# Side-chain replacements in a minibinder against a bacterial NIPSNAP domain-containing protein

The starting design is a helical minibinder of 81 residues, which the model cannot place with confidence on its target, a bacterial NIPSNAP domain-containing protein. The target sequence used here may be a single domain of that protein. Nothing here comes from an assay: all structures and effects on binding are computed predictions.

Target sequence: MIVEQRDYLLRPGAAAHYVRLWEEYGREPQVRILGNLLGCWTTEVGDLNTLVYFWGFESLEDRAERRAVLAGDEAFASFRGHVRDLLVRQTNRLLVPAGTRTPAGRS

Starting design: GDEEKIERIKREVAEEIERLREAAERGEAEMKDAAEAGKRLRERARETISDPELKKALAKSILVTFAFFEDEMWNLLFEHR

Here is the predicted structure of the unmutated complex.
């Protein structure tokens, strides 16, 4: 299992606008195609104007296949058009389990 | 054998990435071009390399290389456009 962390640096003040556009245009194609959204956060302190998304994949091959489909998806292309001017930079990190014991669940 | 073929494919990967980087810097490439190139080069590795373990290792190397390049290319396209 692999987790991808994607950080999106946005123009000052743009995070709420990006999230609204993502909920309206981006969520459906990305969740449908990538499959496992683990969550999305914004920075409260530190590197401001940043959205952080986490995605789960079964393998590097699974990720490559799903992202290739996403790259050709019309709905996702439309979403990219809506947010192009809000994004400054993106980075990613591909993570694997550290082998620690899983924290107790919550109800 | 496979060693020479592996080095040739690695060179092809580097050349394709440089070509895509230059095109992206000019606003002349799209993210799907990187996805298609990565897929083609992985298929070439699978078709060319005989040893199963070397085949898997080369295919994985290409996957990792393109995973990092896709983010670089994405940033180039944002900056240009």
């Amino acid at each position: 299992m692999i987790v991808e962390q994607r950080d999106y640096l946005l123009r000052p003040g743009a995070a709420a606008h990006y999230v609204r556009l993502w909920e309206e245009y981006g969520r459906e194609p990305q969740v449908r195609i990538l499959g496992n959204l683990l969550g999305c956060w914004t920075t409260e302190v530190g590197d401001l104007n940043t959205l952080v998304y986490f995605w789960g994949f079964e393998s590097l091959e699974d990720r490559a296949e799903r992202r290739a489909v996403l790259a050709g998806d019309e709905a996702f292309a439309s979403f990219r058009g809506h947010v192009r001017d809000l994004l400054v930079r993106q980075t990613n990190r591909l993570l694997v389990p550290a082998g620690t014991r899983t924290p107790a669940g919550r109800s | 054998g496979d060693e020479e073929k592996i080095e040739r494919i690695k060179r092809e990967v580097a050349e394709e990435i440089e070509r895509l980087r230059e095109a992206a810097e000019r606003g002349e490439a799209e993210m799907k071009d990187a996805a298609e190139a990565g897929k083609r080069l992985r298929e070439r590795a699978r078709e060319t390399i005989s040893d199963p373990e070397l085949k898997k290792a080369l295919a994985k190397s290409i996957l990792v290389t393109f995973a990092f390049f896709e983010d670089e290319m994405w940033n180039l396209l944002f900056e240009h456009r």

Each design is made from, and compared with, the best design up to that point, called the incumbent. Replacements are always in the binder.

(1) When A67->D is modeled, the complex with the target is destabilized. The replacement puts a short, negatively charged side chain where helix 3 had only a methyl group. Neither design has a dependable placement on the target, so contacts cannot explain the result. Aspartate favors a helix less than alanine does and is costly to bury, and either property could contribute. The starting design remains the incumbent.

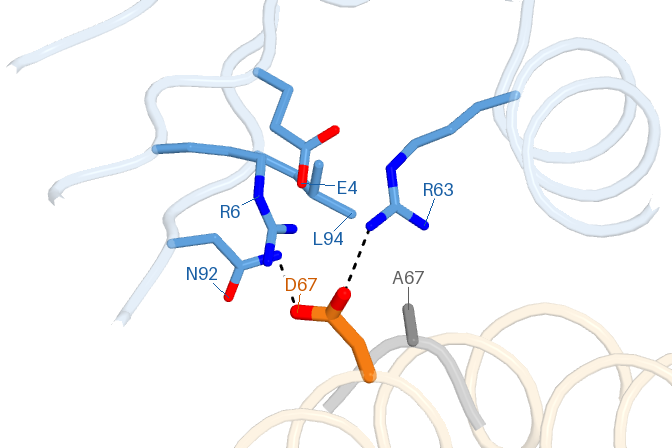
Close-up of A67->D with target E4, R6, R63, N92 and L94, showing the old side chain in gray, the new one in orange and target residues in blue. Dashes in these pictures mark polar contacts in a single prediction; the text follows the consensus of the predictions, so the two can differ.

(2) Per the model, L63->N probably impairs recognition of the target. Position 63 lies one turn before position 67 on helix 3, and asparagine exchanges its hydrocarbon side chain for a polar amide. The binding arrangement is uncertain before and after, so a need for nonpolar surface here is only an inference. L63 is retained.

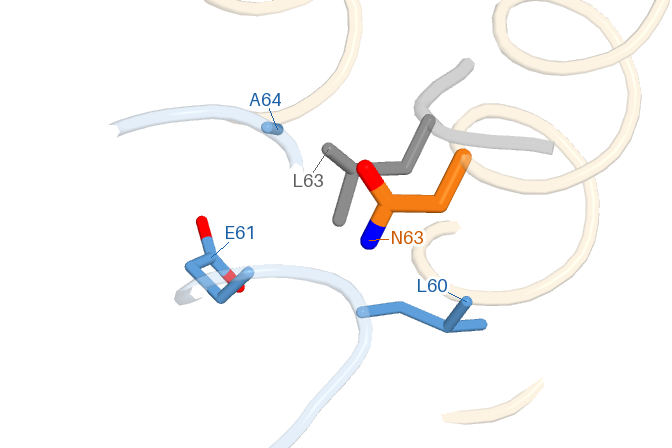
L63->N, shown with target L60, E61 and A64.

(3) The predicted affinity for E70->D is compromised. This helix 3 replacement keeps the negative charge and shortens the side chain by one methylene. No reliable contacts are available for either residue; the shorter reach or lower helix propensity of aspartate may be responsible. The replacement is dropped.

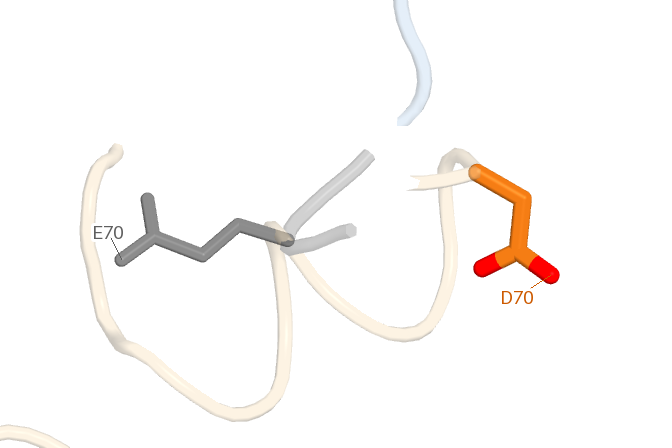
E70->D, with the old binder superposed on the new pose and no target residue near enough to draw.

(4) The computed consequence of L63->I is roughly preserved binding. Isoleucine has the size and nonpolar character of leucine but branches closer to the backbone. The binder's position is still unresolved, although the contrast with asparagine suggests that hydrophobicity matters more here than the exact branching. With no clear gain, the incumbent stands.

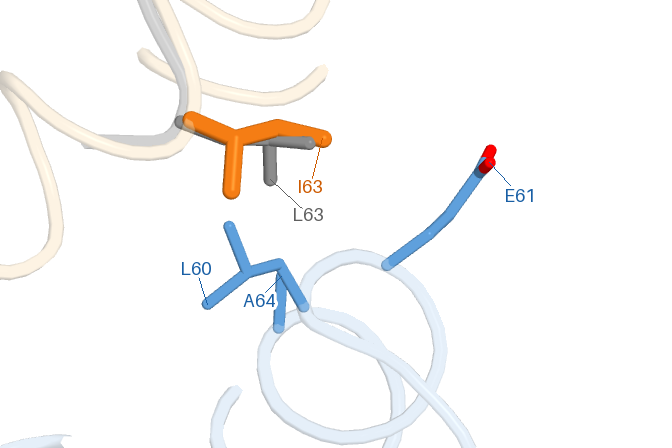
L63->I, shown with target L60, E61 and A64.

(5) When K60->Y/D71->Y is modeled, the complex is destabilized. A basic and an acidic residue of helix 3 both give way to large, neutral aromatic side chains, and the binder again finds no well-defined seat. Lost charge or added bulk could be at fault, and the effect cannot be assigned to either position alone. Neither replacement is carried forward.

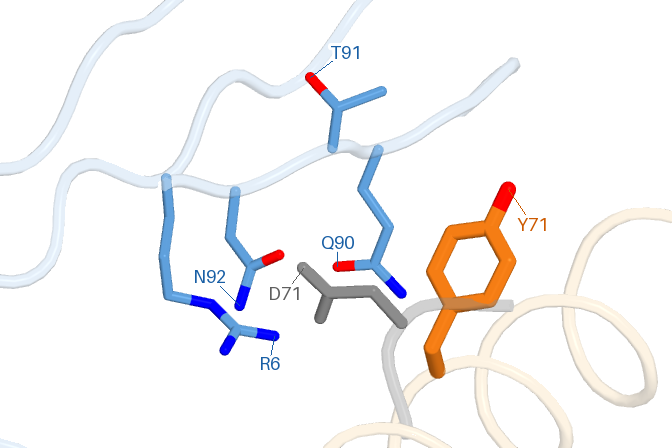
D71->Y, shown with target R6, Q90, T91 and N92.

(6) Per the model, K39->E/W74->G probably impairs recognition. The first replacement reverses a charge on helix 2, and the second removes the whole indole side chain from a site on helix 3. Glycine offers little packing surface and tends to loosen helices, but with two simultaneous changes and no trustworthy interface, that explanation is tentative. The incumbent is unchanged.

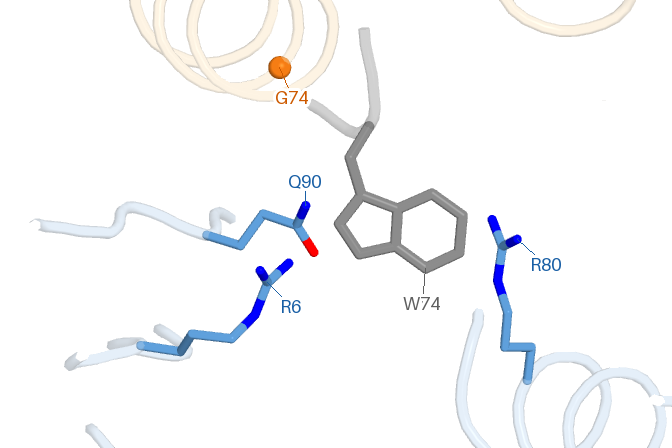
W74->G, shown with target R6, R80 and Q90.

(7) For E70->K, predicted affinity is compromised. Lysine reverses the charge at this helix 3 position while keeping a long, flexible side chain. The docking remains too uncertain to interpret. Since neither a shorter acid nor a base improves on glutamate, the sign of the charge alone seems not to govern this site. Lysine is not adopted.

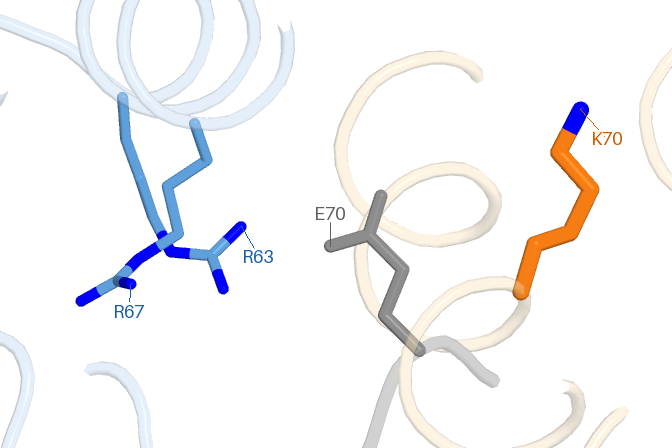
E70->K, shown with target R63 and R67.

(8) The expected consequence of L63->Y is weakened binding. Tyrosine brings a larger, flat ring with a polar hydroxyl, and the model still settles on no convincing arrangement. Taken with the asparagine and isoleucine designs, the result suggests that position 63 prefers a medium-sized aliphatic side chain. The starting design is still the incumbent.

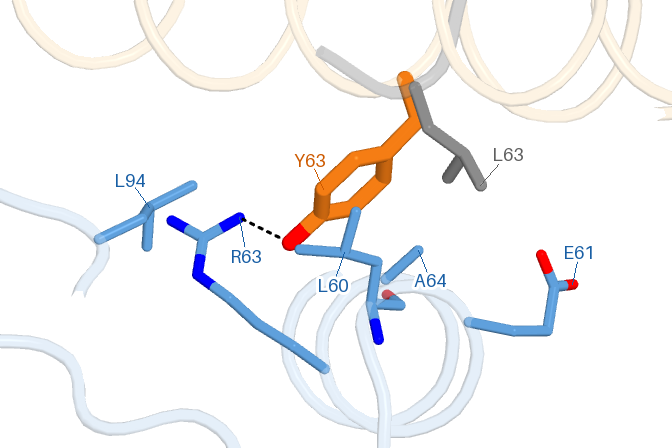
L63->Y, shown with target L60, E61, R63, A64 and L94.

(9) When E70->Y/W74->Y is modeled, the complex is greatly stabilized. Where the incumbent has no reliable contacts, this design takes up a defined position with helix 3 against the target. Binder Y70 lies on R67, A68 and A71 of a target helix, and binder Y74 rests against target F76, R80 and Q90. The small alanines and the aliphatic stem of R67 plausibly make a shallow surface better suited to a ring than to a carboxylate. Because the replacements arrive together, this comparison does not divide the credit between them. Both are carried forward in the new incumbent.

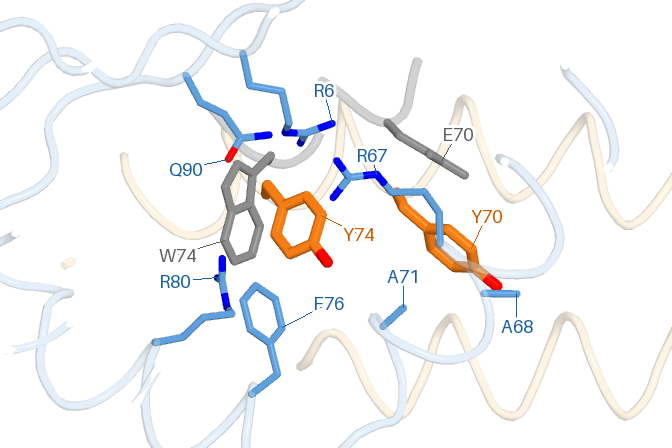
E70->Y/W74->Y, shown with target R6, R67, A68, A71, F76, R80 and Q90.

(10) Per the model, L63->P probably impairs recognition severely. In the incumbent, binder L63 sits against A64 and E65 of the target helix; with proline, the binder can no longer be placed reliably. Proline lacks the backbone amide hydrogen that a helix needs, so it likely distorts helix 3 as well as removing the leucine's packing surface. L63 stays.

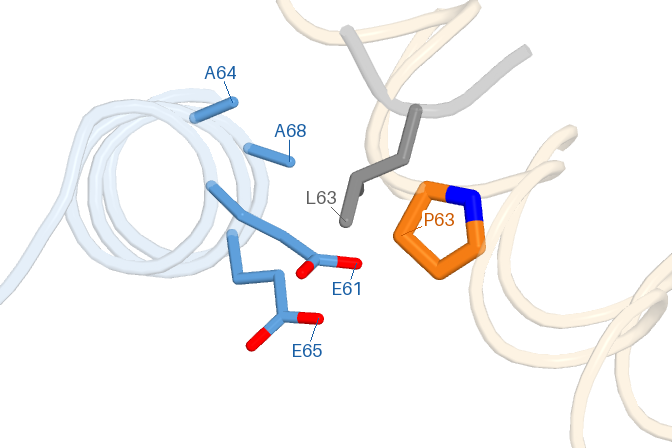
L63->P, shown with target E61, A64, E65 and A68.

(11) The predicted affinity for Y70->M is heavily compromised. Tyrosine spans target R67, A68 and A71, whereas methionine reaches only A68. Elsewhere, binder A35 parts from target A71 and binder Y74 from target F76, and a new contact between binder F68 and target L94 does not compensate. This design isolates position 70 and suggests that hydrophobicity alone is insufficient: a broad, rigid ring appears to cover this surface better than a flexible chain. Y70 is retained.

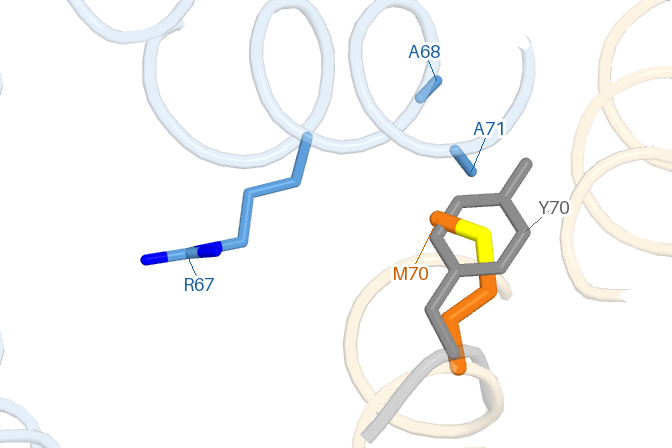
Y70->M, shown with target R67, A68 and A71.

(12) The computed consequence of A67->E is greatly weakened binding. Binder A67 meets target A64 in the incumbent, and with glutamate the defined binding arrangement disappears. Facing alanines let two helices approach closely, probably leaving little room for a larger, charged group. That reading also fits the aspartate in design 1. The incumbent keeps A67.

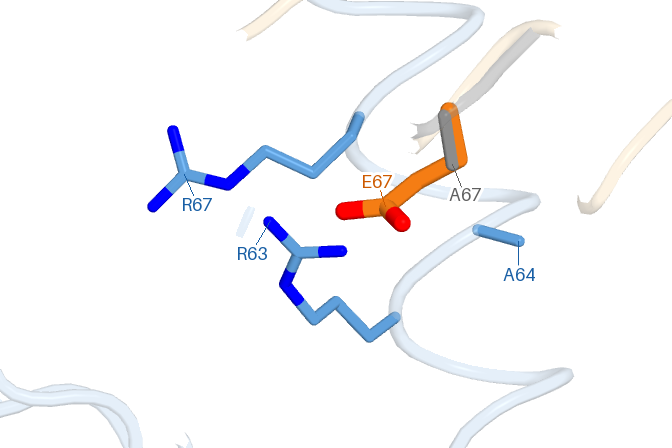
A67->E, with the variant superposed on the earlier design's pose beside target R63, A64 and R67.

(13) When D71->N is modeled, the complex is strongly destabilized. Binder D71, on helix 3, forms salt bridges with target R6 and R63 and a hydrogen bond with target N92, despite lying near the like charge of target E4. Asparagine gives these up for a hydrogen bond to target Q90. The two side chains are nearly the same size, so the loss points to the negative charge, whose pairing with the arginines apparently outweighs any repulsion from E4. D71 is kept.

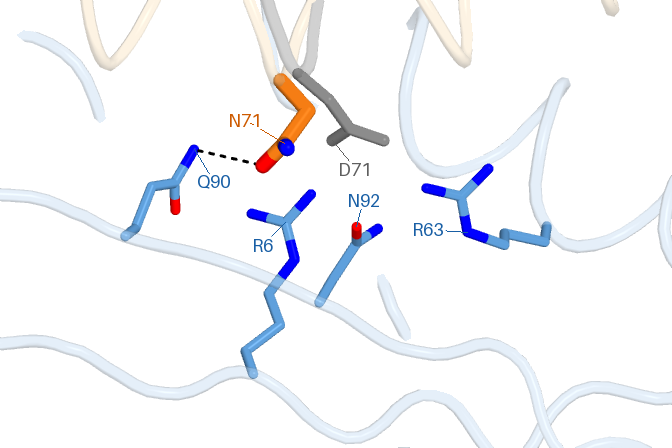
D71->N, shown with target R6, R63, Q90 and N92.

(14) Per the model, N75->W probably impairs recognition by a wide margin. Binder N75, a turn further along helix 3, lies against target Q90 and hydrogen bonds to its backbone. Tryptophan instead leans on V88 and R89 of the same target strand, and the hydrogen bond is lost. A small amide that satisfies the strand's backbone seems more valuable here than a large ring. The replacement is discarded.

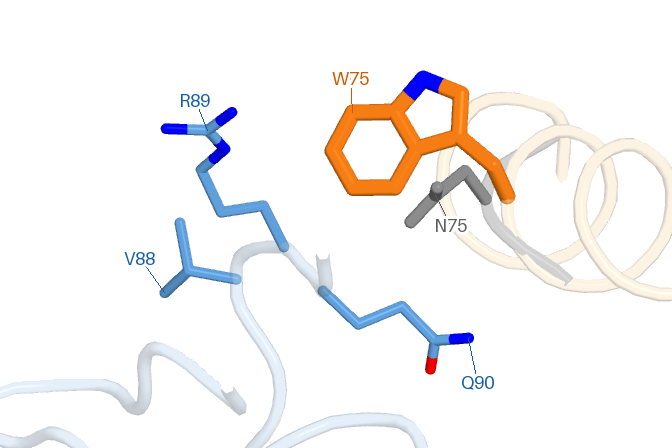
N75->W, shown with target V88, R89 and Q90.

(15) For F78->L, predicted affinity is improved. Near the end of helix 3, phenylalanine touches target R80, L87, R89 and Q90, while leucine touches only L87. Binder Y74 trades its contact with target F76 for one with L87, and binder M31 moves off target A71. The contacts alone do not explain the gain, although the smaller side chain may let this end of the helix settle more comfortably by the target loop. This design becomes the incumbent, carrying Y70, Y74 and L78.

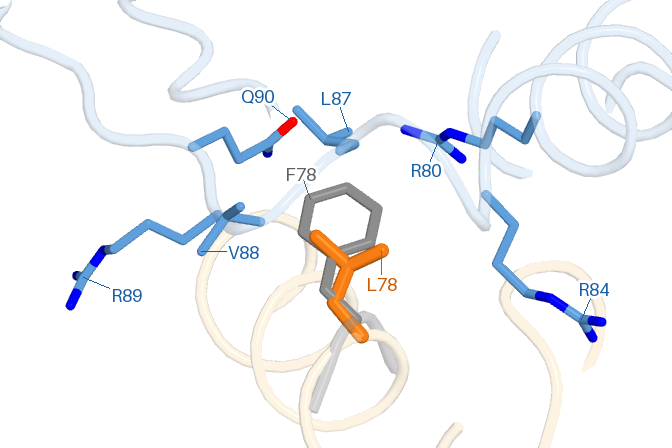
F78->L, shown with target R80, R84, L87, V88, R89 and Q90.

(16) The expected consequence of Y74->E is strengthened binding. Binder Y74 rests on target R80, L87 and Q90. Glutamate stays against Q90, adds a hydrogen bond to it, and forms salt bridges with target R6 and R80. A carboxylate appears to complement this arginine-rich patch better than an aromatic ring does, much as binder D71 does one turn away. E74 joins Y70 and L78 in the new incumbent.

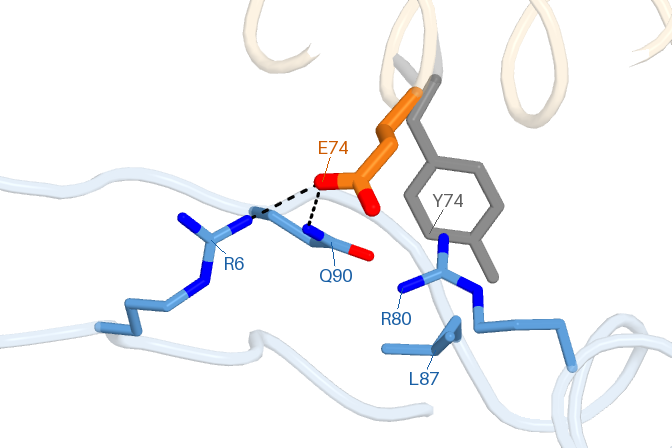
Y74->E, shown with target R6, R80, L87 and Q90.

(17) When K32->A/K60->A is modeled, the complex is essentially unaffected. Binder position 32, on helix 2, only grazes target A71 as either residue. On helix 3, K60 lies against target E61 and forms a salt bridge with it, whereas alanine hardly reaches it. Binder R81 also comes near the like charge of target R84. The K60 salt bridge seems dispensable, perhaps because water competes with it at the rim of the interface, though the two replacements are not tested separately. The incumbent keeps both lysines.

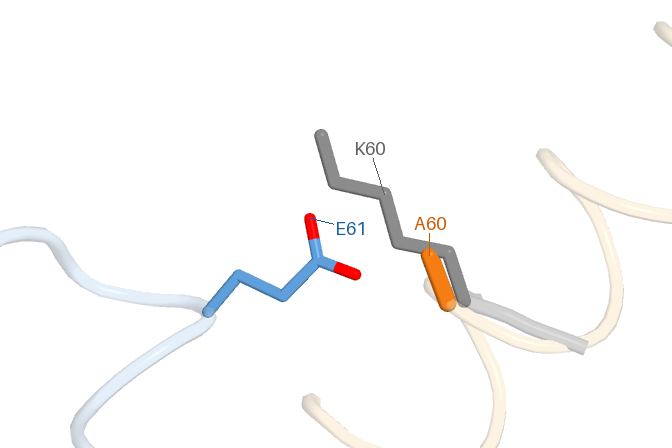
K60->A, shown with target E61.

(18) Per the model, L78->F probably impairs recognition sharply. In the incumbent, leucine contacts target L87 and R89, and phenylalanine extends this to V88 and Q90. Binder M31 also gains a contact with target R80, and binder E79 a salt bridge with target R89. These added contacts do not account for the decline. The result agrees with design 15, however: leucine is preferred whether position 74 holds tyrosine or glutamate, possibly because the ring fits less easily. L78 is retained.

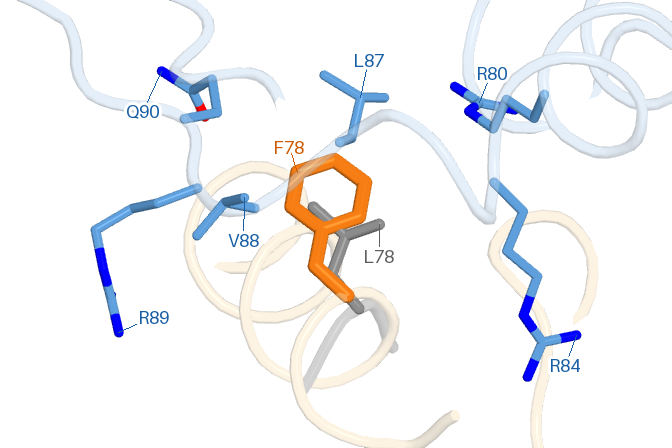
L78->F, shown with target R80, R84, L87, V88, R89 and Q90.

The best of the series is design 16, which differs from the start by E70->Y/W74->E/F78->L. It ranks far above the starting design in predicted binding, and its interface is modeled with confidence.

Final design: GDEEKIERIKREVAEEIERLREAAERGEAEMKDAAEAGKRLRERARETISDPELKKALAKSILVTFAFFYDEMENLLLEHR

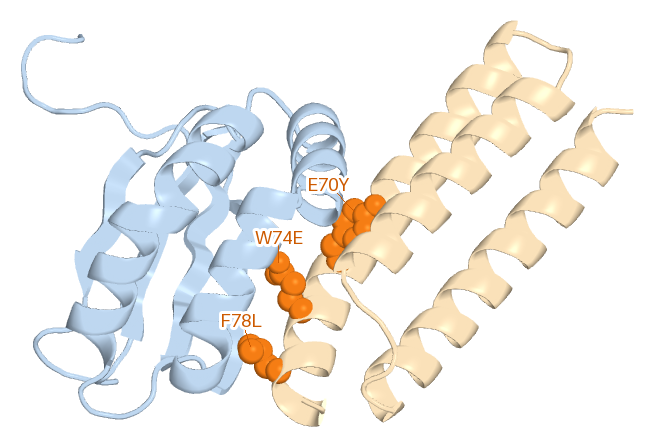
The whole final complex, with the target in pale blue, the binder in pale orange and the side chains that differ from the start as orange spheres.

For this target, the predictions favor a binder that presents one helix with a nonpolar stretch followed by an acidic and polar one. The nonpolar stretch covers the target helix around A64, A68 and A71. It calls for a medium aliphatic residue at binder position 63, a small alanine at 67 and the broad ring of tyrosine at 70, with A35 of binder helix 2 alongside. Next, acidic side chains at binder positions 71 and 74 pair with the patch formed by target R6, R63 and R80, and the amide of binder N75 meets the backbone of target Q90. At position 78, leucine is favored against target L87 and R89. Binder K60 and R81 make contacts at the two ends, but the former appears optional and the latter is untested.

The predictions disfavor proline, asparagine or tyrosine at binder position 63, an acid at 67, methionine or a charged residue at 70, loss of the charge at 71, and bulky aromatics at 75 or 78. They reward a side chain whose size and charge match the local target surface, even where a larger one would touch more of it.